Designing a minibinder for a Dyadobacter carboxypeptidase family protein

A phenylalanine sits in a short loop between two strands of our target, a carboxypeptidase family protein from Dyadobacter. Its ring offers a hydrophobic surface, and the backbone around it offers hydrogen-bonding partners. Facing it is a helical minibinder of 94 residues. All structures and changes in binding here come from computation, not from measurement.

Target sequence: MKRRQLLKLLGLASPTLLIAASCKEKLPTSPTIVTGKIIDEKGLPLEGAGLRLSGTNWKGFTPVPTFLSVTAESDKDGNYKLSQLIPKDTEVVSILSMATDKVPTGNQGYVPYVSRNNSFVPETAPVDIARENWGKTTTLNYQFIKQ

Starting binder: DEEEEEEIKELLRKILKSSKKLQKILEKFAEIGDEEEVEELDKKVKKEIKKVLKKEKKPVKKLFKLLGAEDEVKTEEKEEKALARYLWRYHQAQ

Modelled complex:
């Protein structure tokens, strides 16, 4: 029990506290990669579903993009891959679903759900890639539900 | 958790709909490419966020509680910025 508490304390050096006290960290030299599987409402692989990876710098109350147009569509097996070297001045890296010709989204199309804690929840906002995972591979699965 | 996420979505929708001016500002963000326009829009967003916080005080407090963000929004400035960020991210996902 005490070792688990100690490991939690060491692992819970809050990113918020570190950001508040630390100098700007060195950007990774390897790509940030997001991969995963997109399935439909029946749990079957969904081909042609779209995702976008973007980077932003928040200037007060508005986002300023540091990169855009990093997109992917799922293949016949439902797999996708996004890859980007994170440029300087990027504060937040996030992934968001997007409509494609094959898989429209919104009120008349598919409704995206994203994996969280081993279950799918509605995509109410972009999903952030934690700074510690920049330059690494993150797995993120989606379920697009047709209405 | 699915019920909680739907409640968060409904709160964000309600809060954003309380200001048609803010909605119009957020719709234009995808067109911004000039730093000067960003600064002007930043001022407008800040102004509208202050109005929304006064108008929708209870829904906003409930939103931050559901998001687990109560410790992050203990000052008025942090609350304003957090709300703007969550509303923009919600709008982007629509």
């Amino acid at each position: 029990m005490k070792r688990r508490q100690l490991l939690k304390l060491l692992g819970l050096a809050s990113p918020t506290l570190l950001i508040a006290a630390s100098c700007k960290e060195k950007l990774p030299t390897s790509p940030t990669i997001v991969t995963g599987k997109i399935i439909d409402e029946k749990g079957l692989p969904l081909e042609g579903a779209g995702l976008r990876l973007s980077g932003t710098n928040w200037k007060g109350f508005t986002p300023v993009p540091t990169f855009l147009s990093v997109t992917a569509e799922s293949d016949k097996d439902g797999n996708y891959k996004l890859s980007q070297l994170i440029p300087k001045d990027t504060e937040v890296v996030s992934i968001l679903s997007m409509a494609t010709d094959k898989v429209p989204t919104g009120n008349q199309g598919y409704v995206p759900y994203v994996s969280r804690n081993n279950s799918f929840v509605p995509e109410t906002a972009p999903v952030d890639i934690a700074r510690e995972n920049w330059g690494k591979t993150t797995t993120l699965n989606y379920q697009f539900i047709k209405q | 958790d699915e019920e909680e996420e739907e409640e968060i979505k409904e709160l964000l929708r309600k809060i954003l709909k309380s200001s048609k001016k803010l909605q119009k500002i957020l719709e234009k963000f995808a067109e911004i490419g000039d730093e000067e326009e960003v600064e002007e829009l930043d001022k407008k967003v800040k102004k509208e966020i202050k109005k929304v916080l006064k108008k929708e005080k209870k829904p906003v407090k409930k939103l931050f509680k559901l998001l687990g963000a109560e410790d992050e929004v203990k000052t008025e400035e942090k609350e304003e910025k957090a709300l703007a960020r969550y509303l923009w991210r919600y709008h982007q996902a629509q």

That phenylalanine is the target's Phe61, initially flanked by the binder's third and fifth helices. The fifth also meets the target's Trp58 and the stretch from Thr124 to Asp128, while the first lies by Val121 and Thr124. Each trial makes one or more swaps in the best design so far and is compared with it.

Trial 1 combines p.Lys9Tyr in the first helix with p.Phe29Ile in the second, and the predicted effect is negative. Originally, Lys9 rests against the target's Thr124, and Phe29 against its Thr62 and Pro63. The variant cannot be placed with confidence, so its contacts are unknown and neither swap can be singled out. The starting design stays.

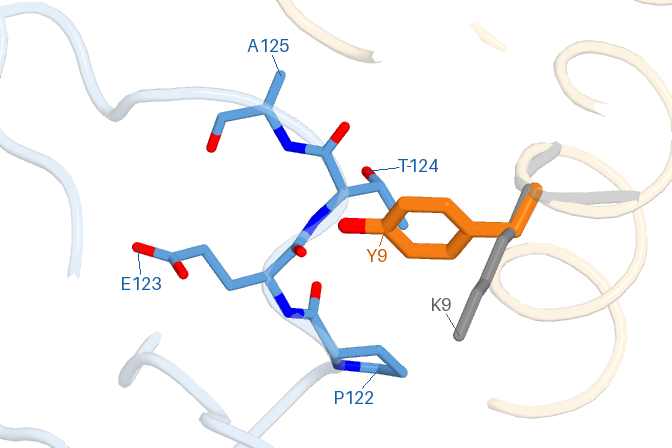
The p.Lys9Tyr variant laid onto the earlier pose near target Pro122 to Ala125, with the old side chain gray, the new one orange and target residues blue. Each close-up shows one of several predicted models, with close polar atoms joined by dashes; the discussion ignores those that don't recur across predictions.

Trial 2 pairs p.Asp42Asn in the third helix with p.Ala84Phe in the fifth, and the modelled interface improves. Asp42 hydrogen-bonds to the backbone of the target's Phe61 and Thr62. Asn42 keeps those bonds and adds the Lys59 backbone and the Thr62 side chain, plausibly because an amide can donate hydrogen bonds as well as accept them. Phe84 reaches the target's Trp58 and Phe61, where alanine meets only Phe61. The pose also shifts, so credit is hard to divide. Both swaps are kept.

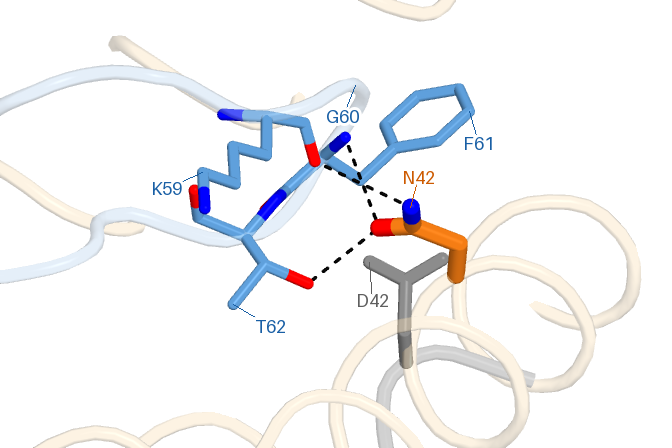
The p.Asp42Asn swap beside target Lys59, Gly60, Phe61 and Thr62.

Trial 3 makes p.Glu2Leu and p.Glu5Asp in the first helix, and predicted binding is about the same. Leucine settles against the target's Pro122, which Glu2 only grazes. The shorter Asp5 loses Glu5's hydrogen bond to the target's Thr124 and just brushes Val121. A gain and a loss may be cancelling, and neither swap is kept.

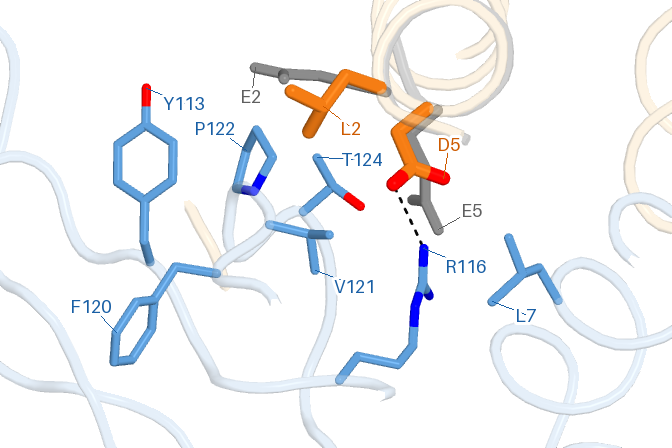
The p.Glu5Asp and p.Glu2Leu swaps near target Val121, Pro122 and Thr124.

With p.Glu2Val, p.Leu67Trp in the fourth helix and p.Arg89His in the fifth, trial 4 comes out far behind in the prediction. No reliable pose emerges. Beforehand, Glu2 skims the target's Pro122 and Leu67 touches its Ala13, while Arg89 lies along Ala125 and Pro126, bonds to the Pro126 backbone and forms a salt bridge with Asp128. Histidine, shorter and mostly uncharged, would struggle to do all that, though the other swaps may contribute. All are dropped.

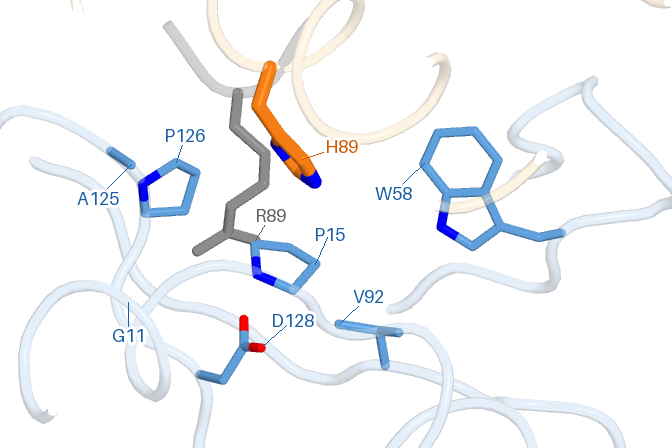
The p.Arg89His swap near target Ala125, Pro126 and Asp128.

Trial 5 brings p.Gly33Gln and p.Asp34Gly, in the loop after the second helix, together with p.His91Tyr in the fifth, and gives a better predicted binder. None of the old residues has a steady target contact, and neither does Tyr91. Gln33 lightly touches the target's Pro65 and Leu68, and Gly34 its Val64 and Pro65. Next door, the binder's Glu35 now packs against the target's Lys59 and Val64, so moving the flexible glycine may let the loop settle closer. All three swaps carry forward.

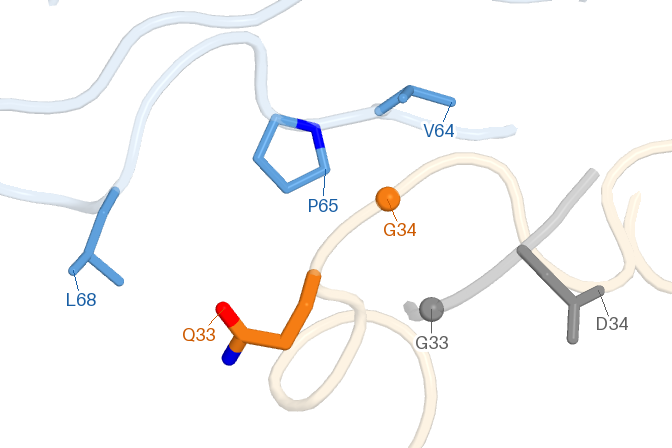
The p.Asp34Gly and p.Gly33Gln swaps by target Val64, Pro65 and Leu68, with the old binder laid onto the new pose.

In trial 6, p.Arg89Glu and p.Ala93Arg, both in the fifth helix, are predicted to destabilize the complex severely. The variant has no trustworthy pose, so any explanation is inference. Glutamate would put a negative charge where Arg89 pairs with the target's Asp128, and a long arginine may not fit where Ala93 nestles against the target's Thr124 and Ala125. Neither is kept.

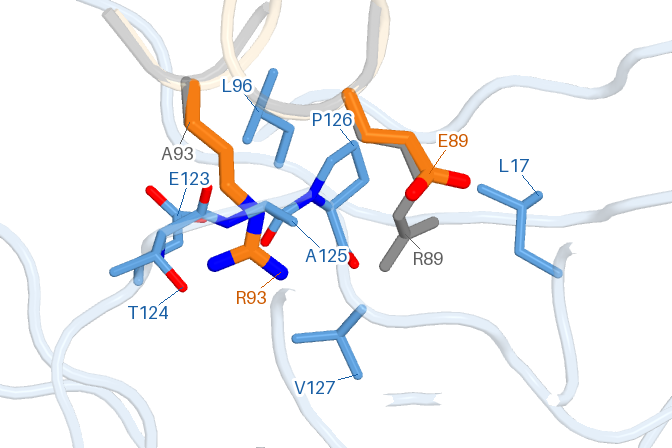
The p.Arg89Glu and p.Ala93Arg variant laid onto the earlier pose near target Thr124, Ala125 and Pro126.

Trial 7 puts p.Lys81Trp and p.Trp88Tyr into the fifth helix, with essentially no predicted effect. Lys81 lies against the target's Phe61, whereas Trp81 meets Pro15, Leu18 and Trp58. Tyr88 covers the target's Trp58 and Pro63 as tryptophan does. Meanwhile, the binder's Glu35 and Glu80 lose their packing against Lys59 and Phe61 respectively. Contacts seem to be traded with no net gain, and the swaps are left behind.

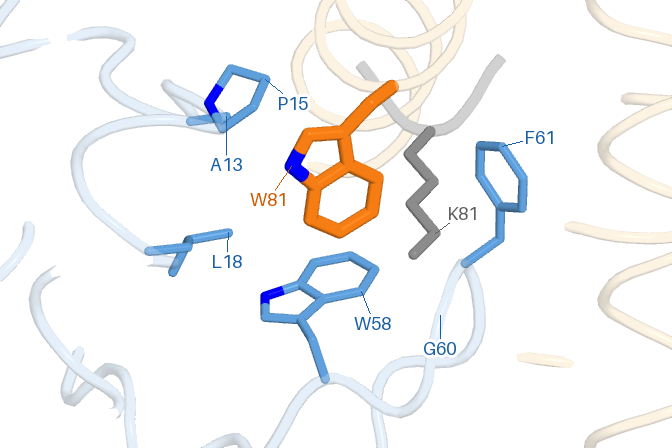
The p.Lys81Trp swap among target Pro15, Leu18, Trp58 and Phe61.

Trial 8 makes p.Ala93Asn alone, and the modelled interface deteriorates sharply. Alanine's methyl group fits against the target's Thr124 and Ala125, but with asparagine the binder has no dependable pose. Together with the arginine variant, this suggests a tight spot with little tolerance for larger, polar side chains. Ala93 stays.

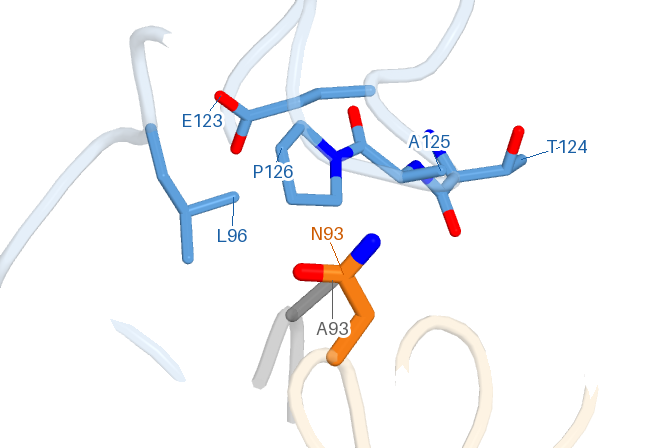
The p.Ala93Asn swap near target Thr124, Ala125 and Pro126.

Trial 9, p.Leu67Ala in the fourth helix, finishes level in the prediction. Leucine by now only skims the target's Lys8 and Ala13, and alanine packs against Ala13. The binder's Glu5 gains contacts with the target's Gly11 and Leu12, while Glu35 loses Val64. Leucine's bulk appears to matter little here, but with no predicted gain the swap is not adopted.

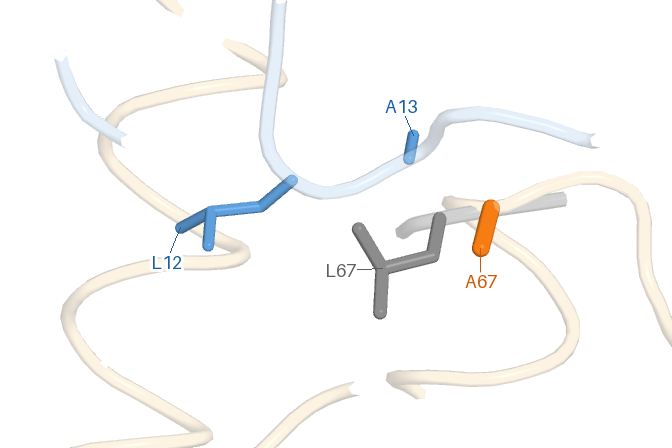
The p.Leu67Ala swap beside target Leu12 and Ala13.

Trial 10 takes p.Glu2Leu on its own and comes out ahead in the prediction. Glu2 has no steady contact at this stage, while leucine brushes the target's Val121 and Pro122, a nonpolar patch that probably suits it better than a charge. Elsewhere, the binder's Glu5 picks up the target's Leu10, and Arg89 bonds to the target's Gly11 backbone. The result fits the idea that Asp5 masked a benefit in trial 3, although the surrounding design has changed since. Leu2 is kept.

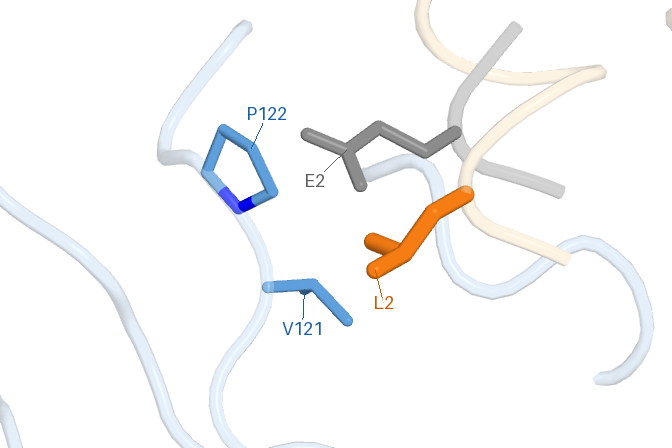
The p.Glu2Leu swap next to target Val121 and Pro122.

Trial 11 joins p.Leu67Ala to p.Tyr86Gln in the fifth helix, and predicted binding hardly moves. Leu67 now lies against the target's Leu12 and Ala13, and Tyr86 against Leu12, but neither replacement holds a steady contact. Arg89 also loses its bond to the target's Gly11. A new salt bridge from the binder's Glu5 to the target's Arg116 may compensate, or the lost contacts may be worth little. The best design so far stands.

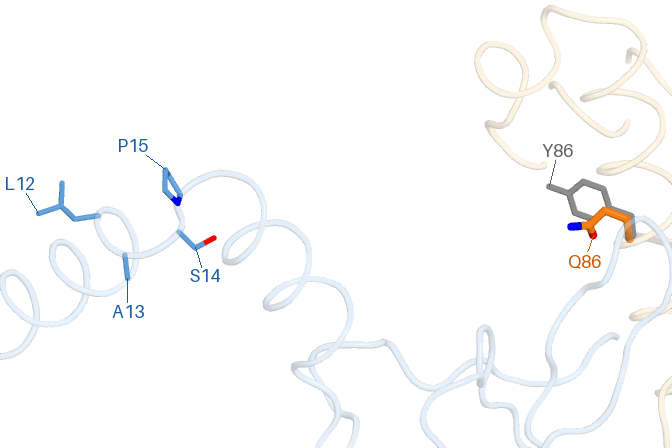
The p.Tyr86Gln swap near target Leu12, Ala13, Ser14 and Pro15.

Trial 12 combines p.Gly34Ser in the loop with p.Asn42Asp and p.Val45Ala in the third helix, giving a much poorer predicted binder. Ser34 loses glycine's light touch on the target's Val64 and Pro65. Asp42 still bonds to the target's Phe61 and Thr62, but gives up the Lys59 backbone bond and the packing against Gly60. Ala45 still meets Phe61, with less surface to offer than valine. This echoes trial 2 in pointing to asparagine, without isolating it. All are discarded.

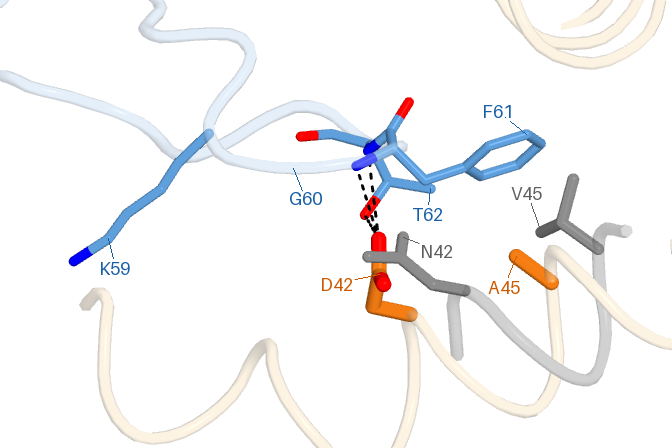
The p.Asn42Asp and p.Val45Ala swaps beside target Lys59, Gly60, Phe61 and Thr62.

For trial 13, p.Asp71Glu in the loop after the fourth helix and p.Phe84Met in the fifth, the predicted effect is positive. Neither acid at position 71 makes a steady target contact, and methionine only grazes the target's Trp58 and Phe61, where phenylalanine packs against both. The binder's Lys9, Gln33 and Lys81 gain contact with the target's Leu12, Leu68 and Gly60 respectively, but other contacts disappear. The contacts do not clearly explain this result. Both swaps carry forward.

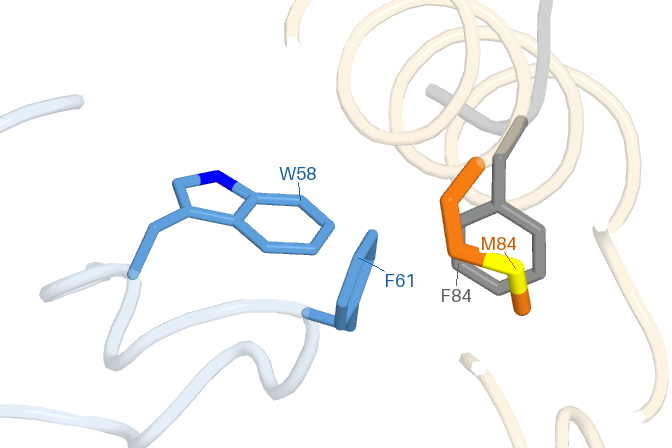
The p.Phe84Met swap beside target Trp58 and Phe61.

Trial 14 makes p.Lys9Arg in the first helix and leaves predicted binding much as it is. Both side chains are long and positively charged, and both lie against the target's Leu12, presumably through their hydrocarbon stems. The binder's Leu2 loses the target's Val121, and Glu5 loses its packing against Thr124, at no apparent cost. Lysine stays.

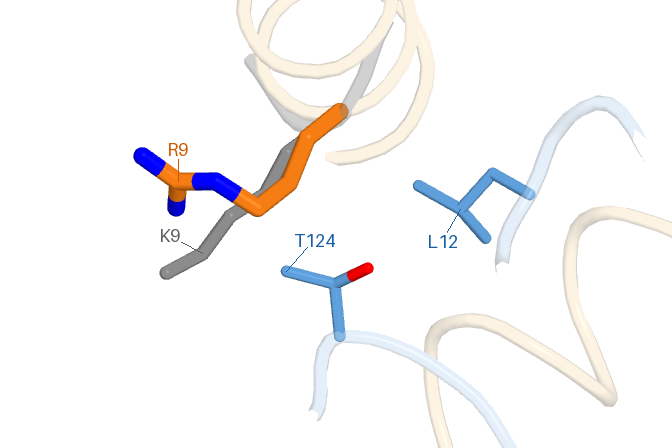
The p.Lys9Arg swap near target Leu12 and Thr124.

In trial 15, the loop swaps p.Glu35Arg, p.Ala69Glu and p.Val73Ala are predicted to destabilize the complex greatly. Glu35 forms a salt bridge with the target's Lys59, and arginine puts a like charge beside that lysine instead. Position 69 goes from no steady contact to skimming the target's Pro15 and Leu17, and position 73 has none either way. Repulsion is the likeliest cause, though it is not tested alone. None is kept.

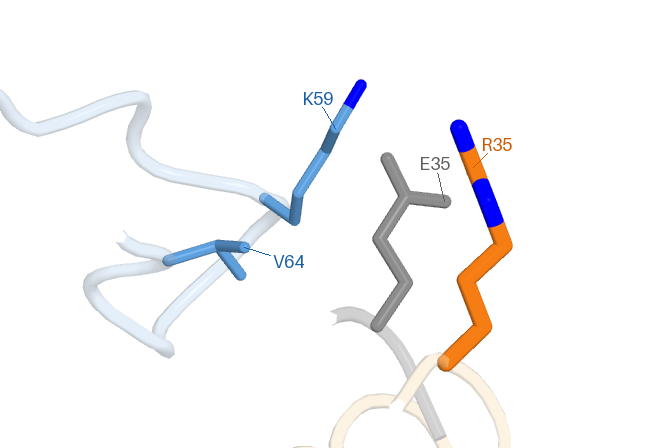
The p.Glu35Arg swap near target Lys59 and Val64.

Trial 16 makes p.Phe29Leu in the second helix with p.Arg85Phe and p.Arg89Asn in the fifth, and comes out behind in the prediction. The pose shifts. Leu29 keeps the target's Pro63 but loses Thr62, while Phe85 adds Ala13, Pro15 and Leu18 to arginine's contact with Trp58. Asn89 touches the target's Leu12 and Pro126, but lacks Arg89's backbone bonds to Gly11 and Pro126 and its salt bridge to Asp128. Extra hydrophobic contact apparently cannot cover the losses, and the swaps are dropped.

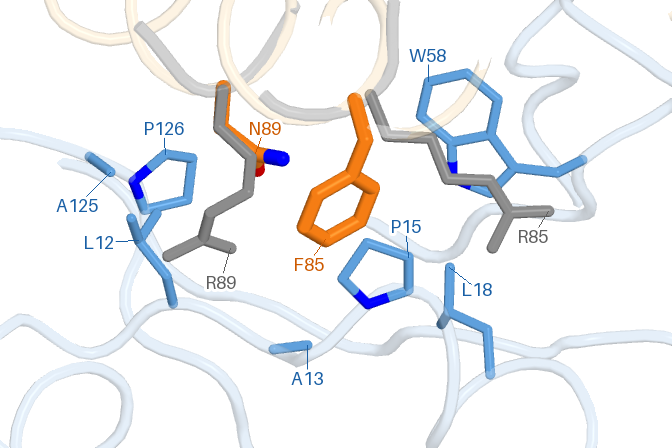
The p.Arg89Asn and p.Arg85Phe swaps near target Leu12, Pro15, Leu18, Trp58 and Pro126.

With p.Glu5His, p.Gln33Met and p.Asn42Gln, in trial 17, the modelled interface deteriorates badly. Glu5 hydrogen-bonds to the target's Leu12 backbone and to Thr124, whereas histidine merely rests against Thr124. Met33 loses glutamine's contact with the target's Leu68. Gln42 keeps most of asparagine's bonds but misses the Thr62 backbone, perhaps because it is too long. The pose shifts too, so no single cause is established. None is adopted.

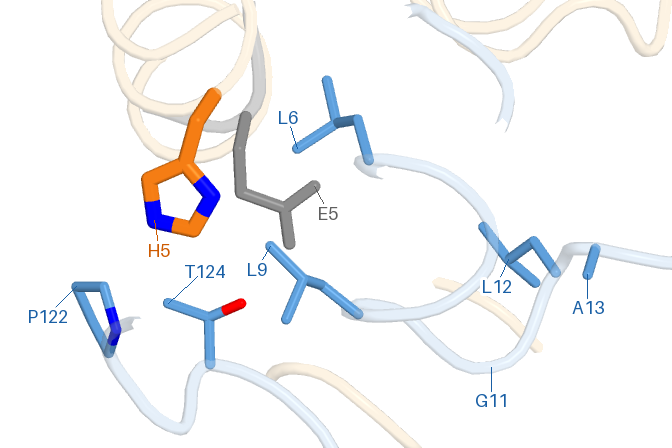
The p.Glu5His swap near target Gly11, Leu12 and Thr124.

The best design overall is the one from trial 13, a far better predicted binder than the start, with a confidently modelled interface. It carries p.Glu2Leu, p.Gly33Gln, p.Asp34Gly, p.Asp42Asn, p.Asp71Glu, p.Ala84Met and p.His91Tyr.

Final binder: DLEEEEEIKELLRKILKSSKKLQKILEKFAEIQGEEEVEELNKKVKKEIKKVLKKEKKPVKKLFKLLGAEEEVKTEEKEEKALMRYLWRYYQAQ

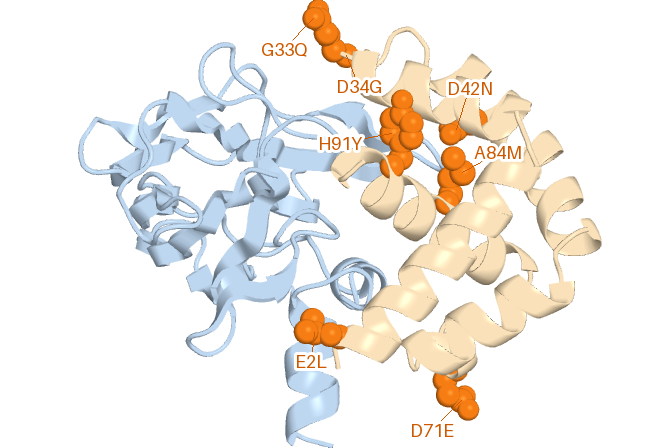
The whole final complex, with the target pale blue, the binder pale orange and the side chains that differ from the start as orange spheres.

The predictions favor a binder that grips the target's Phe61 loop in two ways. A short amide, Asn42, bonds to the backbone, while Val45 and the hydrocarbon stems of Lys46, Glu80 and Lys81 surround the ring. Nearby, the binder's aromatic Phe29 and Trp88 cover the target's Pro63, with Trp88 also meeting Trp58. They also favor complementary charges, with the binder's Glu35 facing the target's Lys59 and its Arg89 facing Asp128, and a glutamate at position 5 long enough to bond to the target's Thr124 and Leu12 backbone. These preferences are inferred from contacts and combined swaps.

Single swaps give the clearest evidence, favoring nonpolar leucine at binder position 2, by the target's Val121 and Pro122, and small alanine at 93, against Thr124 and Ala125. Positions 9 and 67 tolerate arginine and alanine respectively. The predictions argue against crowding position 93 with a polar side chain, reversing the charge at 35 or 89, and trading well-placed hydrogen bonds for hydrophobic bulk.